The binder covered a mostly helical surface of a sulfurtransferase from Chromatiaceae, where charged and polar side chains lay among hydrophobic ones beside a short loop. The binder was a nanobody, whose three binding loops are called CDR1, CDR2 and CDR3. All structures and outcomes described here were computed predictions, and none was tested experimentally. Residues are numbered sequentially along each chain, not by an antibody convention.

Target sequence: MGDIKQVFEMTDVVNPSRADREREVAEWSDDDARGKAQELGIELGDEHWEVVNLLRNHYLEHGPPESGRTLSDRLNEHFAERGGRRHLRRLFPEGPVMQGLKIAGLPVPPYTEDEGFGVAR

Starting nanobody: QWQLVESGGGLVQAGGSLRLSCTASGFLLSLYSVGWYRQTAGNEREWVAFIEYSGITLYADSVKGRFTISRDNAKNTVYLQMNSLKPEDTAVYYCAASLRFRLDTADYWGQGTPVTVSS

Computed backbone of the complex, before any changes:
């Protein structure tokens, strides 16, 4: 019930100010991130934290993205010399954007497409 | 090959100001949270100030209102502006960087820059 209500209301107010985004980011602790990663079966290493911090920086600077494709492109560019998309899938087997956003404590955009590329395919 | 280098330390009279710099080479400091610590002879390192990679800052009670931490990502540098200095602020100042949101464990440490505040 709360999850459904949160989803409906958050999609209606998906344009928070920089100050609101800073507050949201500050309220999500390292332990919250570790707990979420454990739920997802991911053992956090340095490169996972790089992804999380990239996503949190992007959210702070630009707000919620219109799609997961924007974030996927940004992550692939950052990791281009370290195996790119394939390496990101090793770090986040069910999708680096969706799993990274969950671990980062950030809203997942509707219809996050990078998750669809690898799931059940 | 990855380094943090502090600079800006020196001798200053009480009430004066100094600005410390912490510059990274070999990695992008913008993805790291950075803390300043200080240590006096015979004592453990004391946390002073912290800036998240995101720009969120925290300060130890002993320096609130006097010290300001800031970040310049274009220069790959974090600053500690120290105003209204007291003799108690005399220490070797270290910067440390972590990929974690909090500086529970630092990935890199600088070598330190000494600050002496005379009466």
């Amino acid at each position: 019930m709360g999850d459904i209500k949160q989803v409906f209301e958050m999609t209606d107010v998906v344009n928070p100010s920089r100050a609101d985004r800073e507050r949201e980011v500050a309220e999500w602790s390292d332990d919250d991130a570790r707990g979420k990663a454990q739920e997802l079966g991911i053992e956090l290493g340095d490169e996972h934290w790089e992804v999380v911090n990239l996503l949190r920086n992007h959210y702070l600077e630009h707000g919620p993205p219109e799609s997961g494709r924007t974030l996927s492109d940004r992550l692939n560019e950052h990791f281009a010399e370290r195996g790119g998309r394939r390496h990101l899938r090793r770090l986040f087997p069910e999708g680096p954007v969706m799993q990274g956003l969950k671990i980062a404590g950030l809203p997942v955009p509707p219809y996050t497409e990078d998750e669809g590329f690898g799931v059940a395919r | 090959q990855w380094q943090l280098v502090e600079s800006g330390g020196g001798l200053v009279q009480a009430g004066g100001s100094l600005r410390l710099s912490c510059t990274a080479s070999g990695f992008l400091l913008s993805l790291y949270s950075v803390g300043w610590y200080r240590q006096t002879a015979g004592n453990e390192r004391e946390w002073v100030a912290f800036i998240e990679y995101s720009g969120i800052t925290l300060y130890a009670d002993s320096v609130k209102g006097r010290f300001t931490i800031s970040r310049d990502n274009a220069k790959n540098t974090v600053y500690l502006q120290m105003n209204s200095l007291k003799p108690e602020d005399t220490a070797v100042y270290y910067c440390a960087a972590s990929l974690r949101f909090r500086l529970d464990t630092a990935d890199y440490w600088g070598q330190g820059t000494p600050v002496t505040v005379s009466s």

The first design combined R100Y and F101S in CDR3. Binder R100 had formed a salt bridge with target D46 and rested against W49, close to the like-charged R34. Binder F101 had contacted target S29, D30, W49, V52 and R56. When modeled, the pair appeared to impair binding severely. No reliable pose emerged, and the effects of losing the charge and the ring could not be separated.

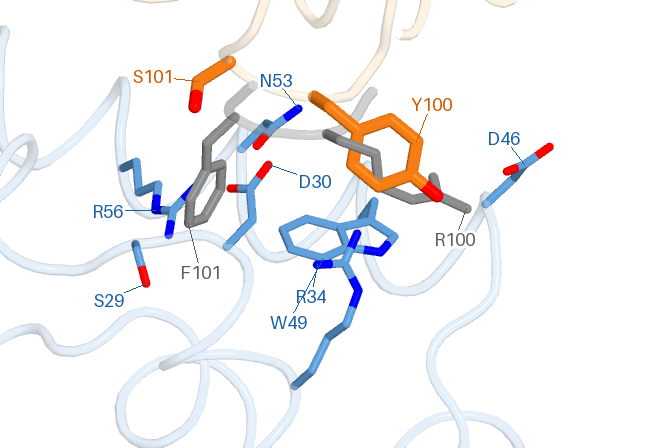
R100Y and F101S near target D30, D46 and W49, with old side chains gray, new ones orange and target residues blue. In every panel, a dashed line is a polar contact in that particular model; only those that persist from model to model count as bonds in the text.

Again from the starting nanobody, T57P changed a CDR2 residue without a steady target contact, and R100K changed the partner of target D46. The predicted verdict was impairment. The binder could not be placed with confidence, so it was unclear whether the proline's backbone restriction or the lysine's different geometry was responsible.

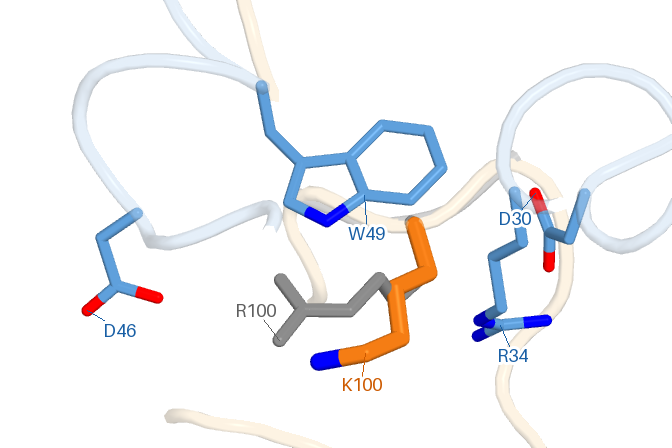
R100K beside target R34, D46 and W49.

S30I replaced a CDR1 serine that grazed target N57, while R100L removed the charge facing target D46. Relative to the start, these made a much poorer predicted binder. The pose was too uncertain for contacts to explain the loss.

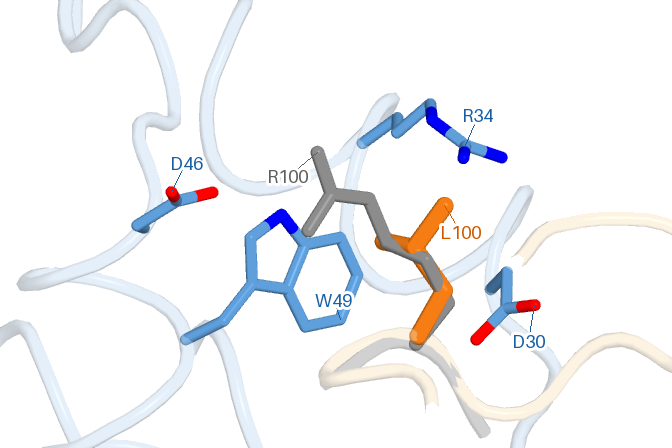
R100L near target D46 and W49, with the variant laid onto the earlier design's pose.

R100S was next paired with Y53F, at a CDR2 tyrosine that had lain against target N53, R56 and N57 and hydrogen-bonded to R56. Modeled binding appeared far weaker, with no dependable pose. Every design to this point had replaced binder R100, but never alone, so none showed that the arginine was required.

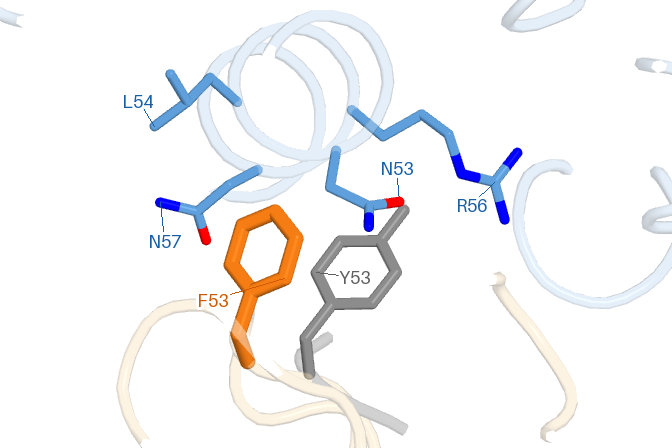
Y53F beside target N53, R56 and N57.

G55V added a side chain at a CDR2 position that had made no steady contact. The predicted verdict was improvement, and this became the best design so far. The valine packed against target E22, while binder Y53 gained contacts with target V25 and L60 and a hydrogen bond to N53. The small branched side chain probably helped seat the loop against the helices.

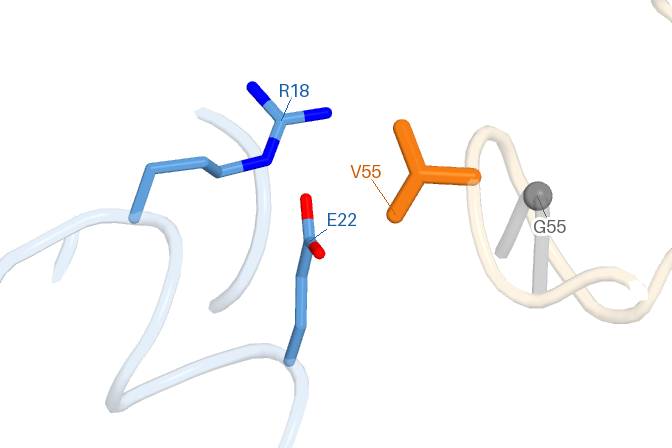
G55V near target R18 and E22.

On that background, L29D changed a CDR1 leucine with no steady contact, and F101N removed the ring lying against target W28, S29, D30, W49 and R56. Together they made a far better predicted binder and were carried forward. The pose shifted, and binder D29 formed a salt bridge with target R74 and backbone hydrogen bonds with L54 and N57. Binder F27 and S30 reached target H78 and E50, respectively, while binder L31 lost its contacts. Since binder N101 only brushed target D30, the new charge pair and rearranged CDR1 were the likelier source of the gain, although neither substitution was tried alone.

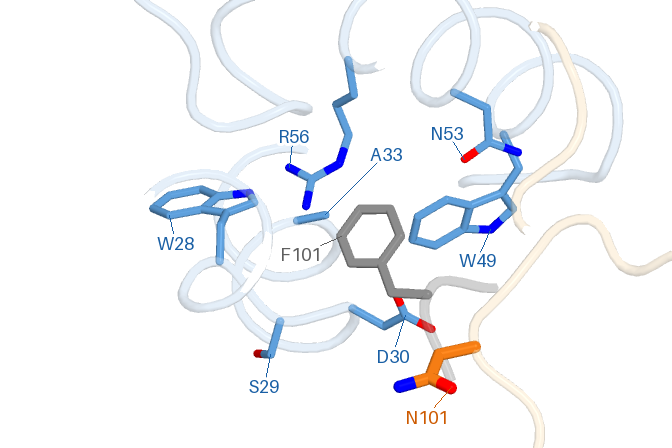
F101N among target W28, D30, W49 and R56.

The next design carried R100G and N101F. The arginine had been resting on target W49 near R34, now without its salt bridge, and the asparagine had scarcely reached target D30. In the model the pair appeared to enhance binding, and both were kept. The restored F101 packed against target S29, D30, A33, W49, V52 and R56, and binder R102 gained a salt bridge with target D30. Refilling this site and easing repulsion from target R34 may both have contributed.

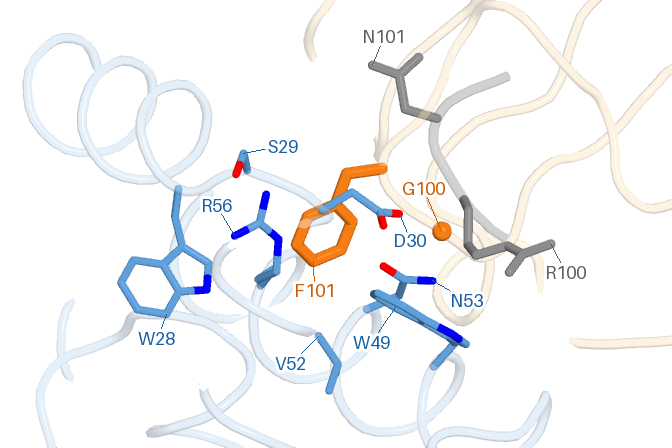
R100G and N101F near target D30, W49, V52 and R56.

D29I removed the aspartate that had engaged target R74 and N57, and G100W replaced a glycine that skimmed target D30 and W49. The predicted verdict was severe impairment. The binder adopted a different pose, in which W100 lay against target R34 and W49 but binder I29 had no steady partner. Loss of the salt bridge, the bulk of tryptophan, or both could have displaced it.

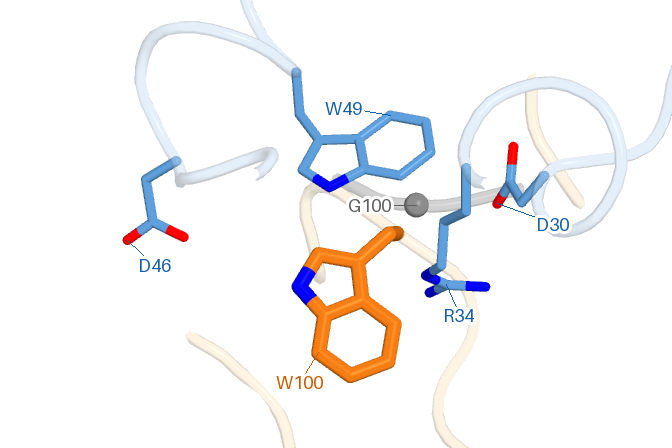
G100W beside target R34 and W49.

F27L and S30L altered CDR1, where the phenylalanine had touched target H78 and the serine had touched E50, with a backbone hydrogen bond to N53. The result was a roughly equivalent predicted binder, and the best design so far was retained. The leucines preserved these contacts, and binder L30 also reached target L54, suggesting that neither original side chain was specifically needed.

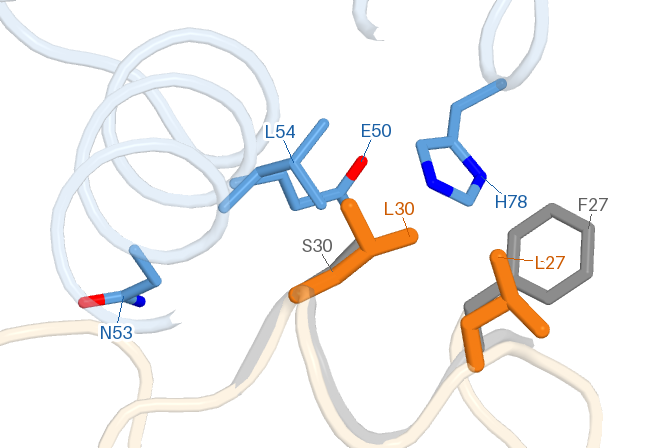
F27L and S30L near target E50, N53, L54 and H78.

Y32F changed a CDR1 residue in marginal contact with target N53. It was combined with Y53N, at the tyrosine that had spanned target V25, N53, R56, N57 and L60 and hydrogen-bonded to N53 and R56. Modeled binding appeared greatly impaired, and no reliable pose was found. Loss of the broadly engaged binder Y53 was the more plausible cause, though its effect was not isolated.

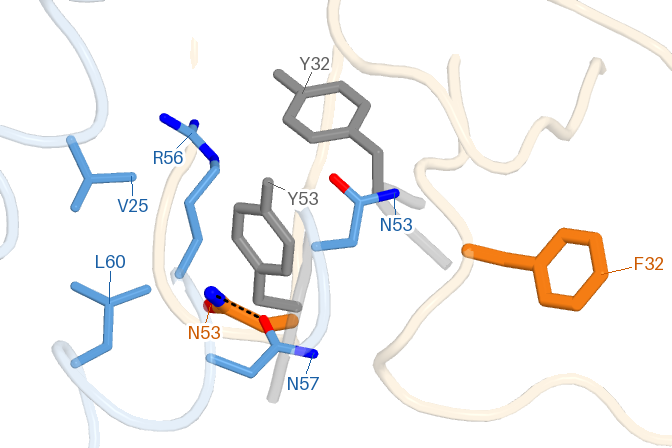
Y32F and Y53N near target V25, N53, R56 and L60.

S54M replaced a CDR2 serine hydrogen-bonded to target N57 and E61, while F101Y added a hydroxyl to the ring packed against target A33, W49 and V52. The predicted verdict was a large loss of binding. Binder M54 touched target N57 without either hydrogen bond, and binder Y101 kept only the backbone bond to target D30. The hydroxyl may have suited the nonpolar site poorly, and methionine could not reproduce the serine's bond to target E61.

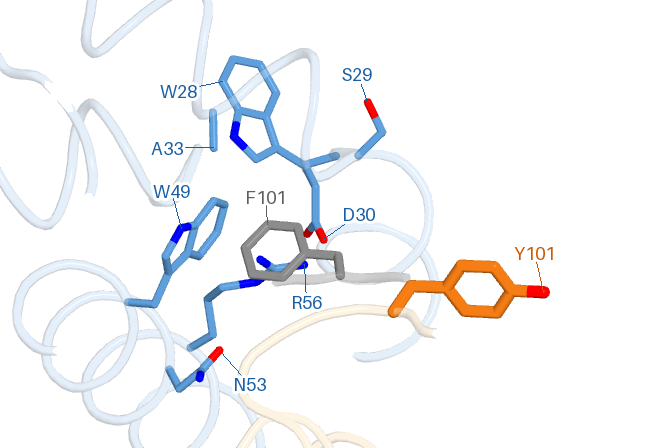
F101Y among target D30, A33, W49 and R56.

G100Y and F101M replaced the lightly engaged CDR3 glycine and the same closely packed ring. Relative to the best design so far, they made a poorer predicted binder. Binder Y100 hydrogen-bonded to target D46 and touched W49. Binder M101 retained contact with target D30, W49 and R56 but not S29, A33 or V52, and the binder's framework residue W2 lost target E50. A flexible methionine probably filled the site less completely than a flat ring.

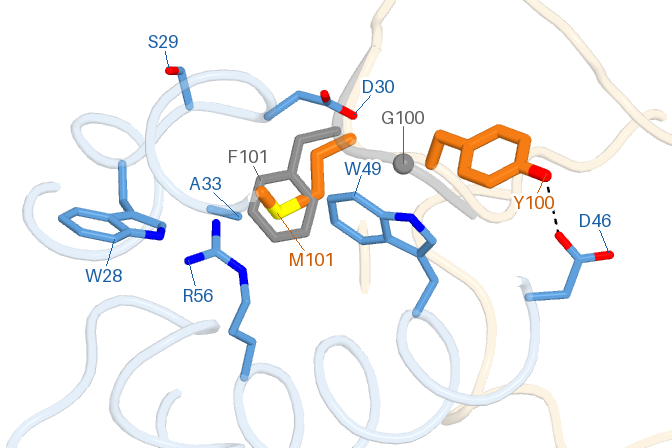
G100Y and F101M near target D30, D46, W49 and R56.

F27T removed the ring resting on target H78, and G100T added a side chain where glycine had grazed target D30 and W49. When modeled, they appeared to leave binding essentially unaffected and were not adopted. Binder T27 made only faint contacts, and T100 packed against target W49. Binder F101 lost target A33 and its backbone bond to D30. These changes were apparently minor or offset one another.

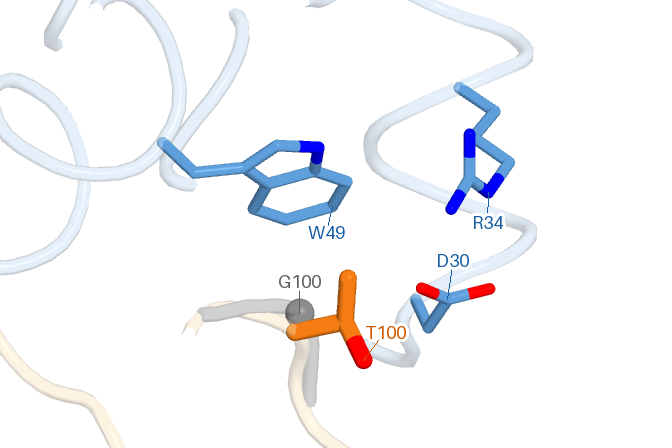
G100T beside target D30, R34 and W49.

L99K and Y108F changed CDR3. The leucine had packed against target D46 and W49, and the tyrosine had hydrogen-bonded to D46. The predicted verdict was severe impairment. Binder K99 formed a salt bridge with target D46 but no longer packed on W49, and binder F108 had no steady contact. Binder W2 and S54 also lost their hydrogen bonds to target E50 and E61. The new charge pair seemingly could not repay the lost packing and hydrogen bonds.

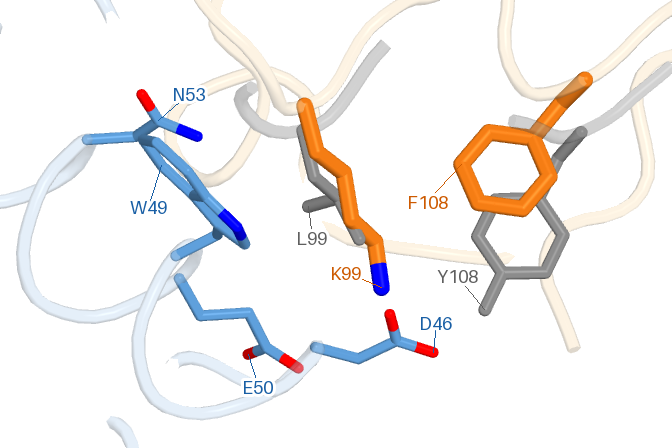
L99K and Y108F near target D46, W49 and E50.

Y53Q replaced the tyrosine bonded to target N53 and R56, and L99Y enlarged the leucine beside target D46 and W49. They made a far poorer predicted binder, which could not be placed confidently. This was consistent with a need for binder Y53, although crowding at position 99 was also possible.

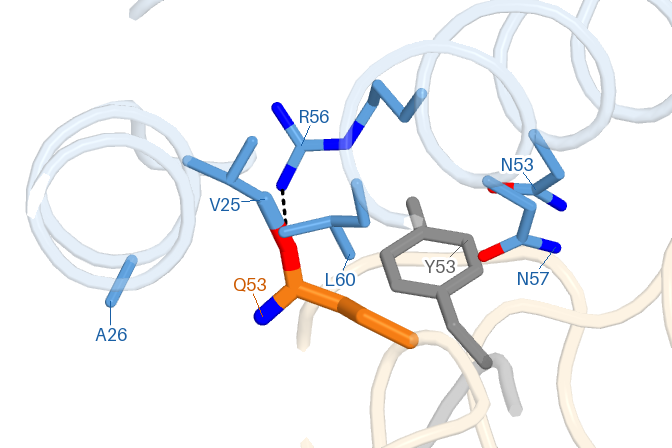
Y53Q near target V25, N53, R56 and L60.

F101G alone removed the side chain that had contacted target S29, D30, A33, W49, V52 and R56. In the model it appeared to weaken binding greatly. Only the backbone hydrogen bond to target D30 survived at this position, and binder W2 and S30 lost contact with target E50. This single substitution showed that the phenylalanine mattered in this background, probably through its packing, although glycine may also have loosened the loop.

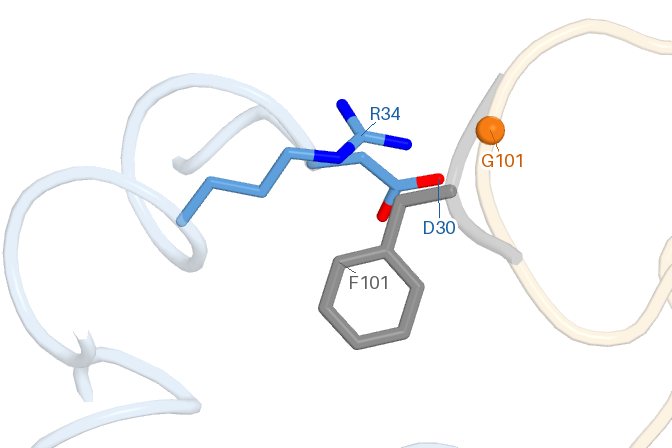
F101G near target D30 and R34, with the old binder laid onto the new pose.

F27T, which removed the ring on target H78, was also combined with V55Q, at a valine that by now rested on target L60. The predicted verdict was no appreciable change, and neither was kept. Binder Q55 packed against and hydrogen-bonded to target E22, while binder T27 only skimmed target L54, R74 and H78. Both positions therefore seemed able to accept polar side chains.

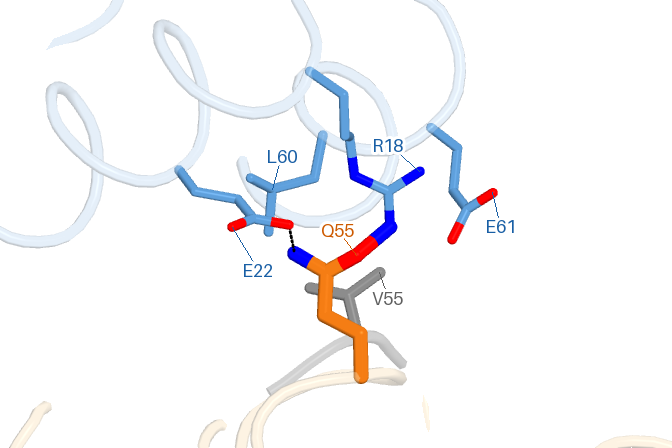
V55Q near target E22, L60 and E61.

The best design overall carried L29D, G55V and R100G, with F101 restored, and was predicted to bind far better than the starting nanobody, with a confidently modeled interface.

Final nanobody: QWQLVESGGGLVQAGGSLRLSCTASGFLDSLYSVGWYRQTAGNEREWVAFIEYSVITLYADSVKGRFTISRDNAKNTVYLQMNSLKPEDTAVYYCAASLGFRLDTADYWGQGTPVTVSS

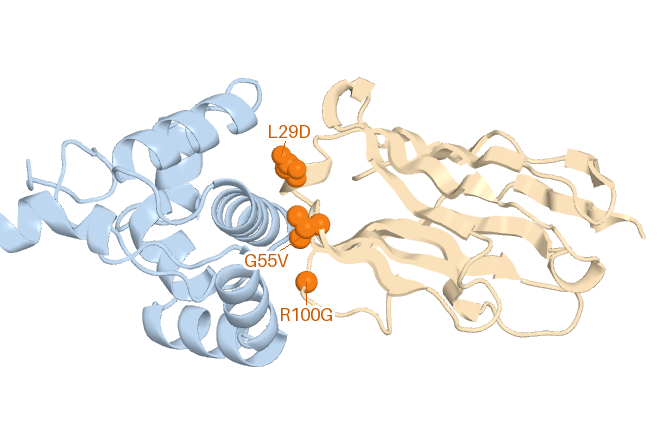
The final complex, with the target pale blue, the binder pale orange and side chains that differ from the start shown as orange spheres.

The predictions favored a binder that engaged this surface with all three loops. In CDR3, they favored phenylalanine at position 101 against target A33, W49 and V52, supported by binder L99 on target W49, binder R102 paired with target D30, and binder Y108 hydrogen-bonded to target D46. In CDR2, they favored tyrosine at 53, offering both a broad ring and hydrogen bonds to target N53 and R56, with a small hydrogen-bond donor at 54 facing target E61 and valine rather than glycine at 55. In CDR1, they favored aspartate at 29 opposite target R74. Only positions 55 and 101 were changed singly, so the other preferences were inferred from paired substitutions and contacts.

Binder positions 27 and 30 tolerated change in the improved design, as did 55 with glutamine and 100 with threonine. The predictions argued against replacing Y53 or D29, against glycine, methionine or tyrosine at 101, and, less certainly, against large aromatic residues at 100. They also discouraged giving up established packing and hydrogen bonds to gain a salt bridge.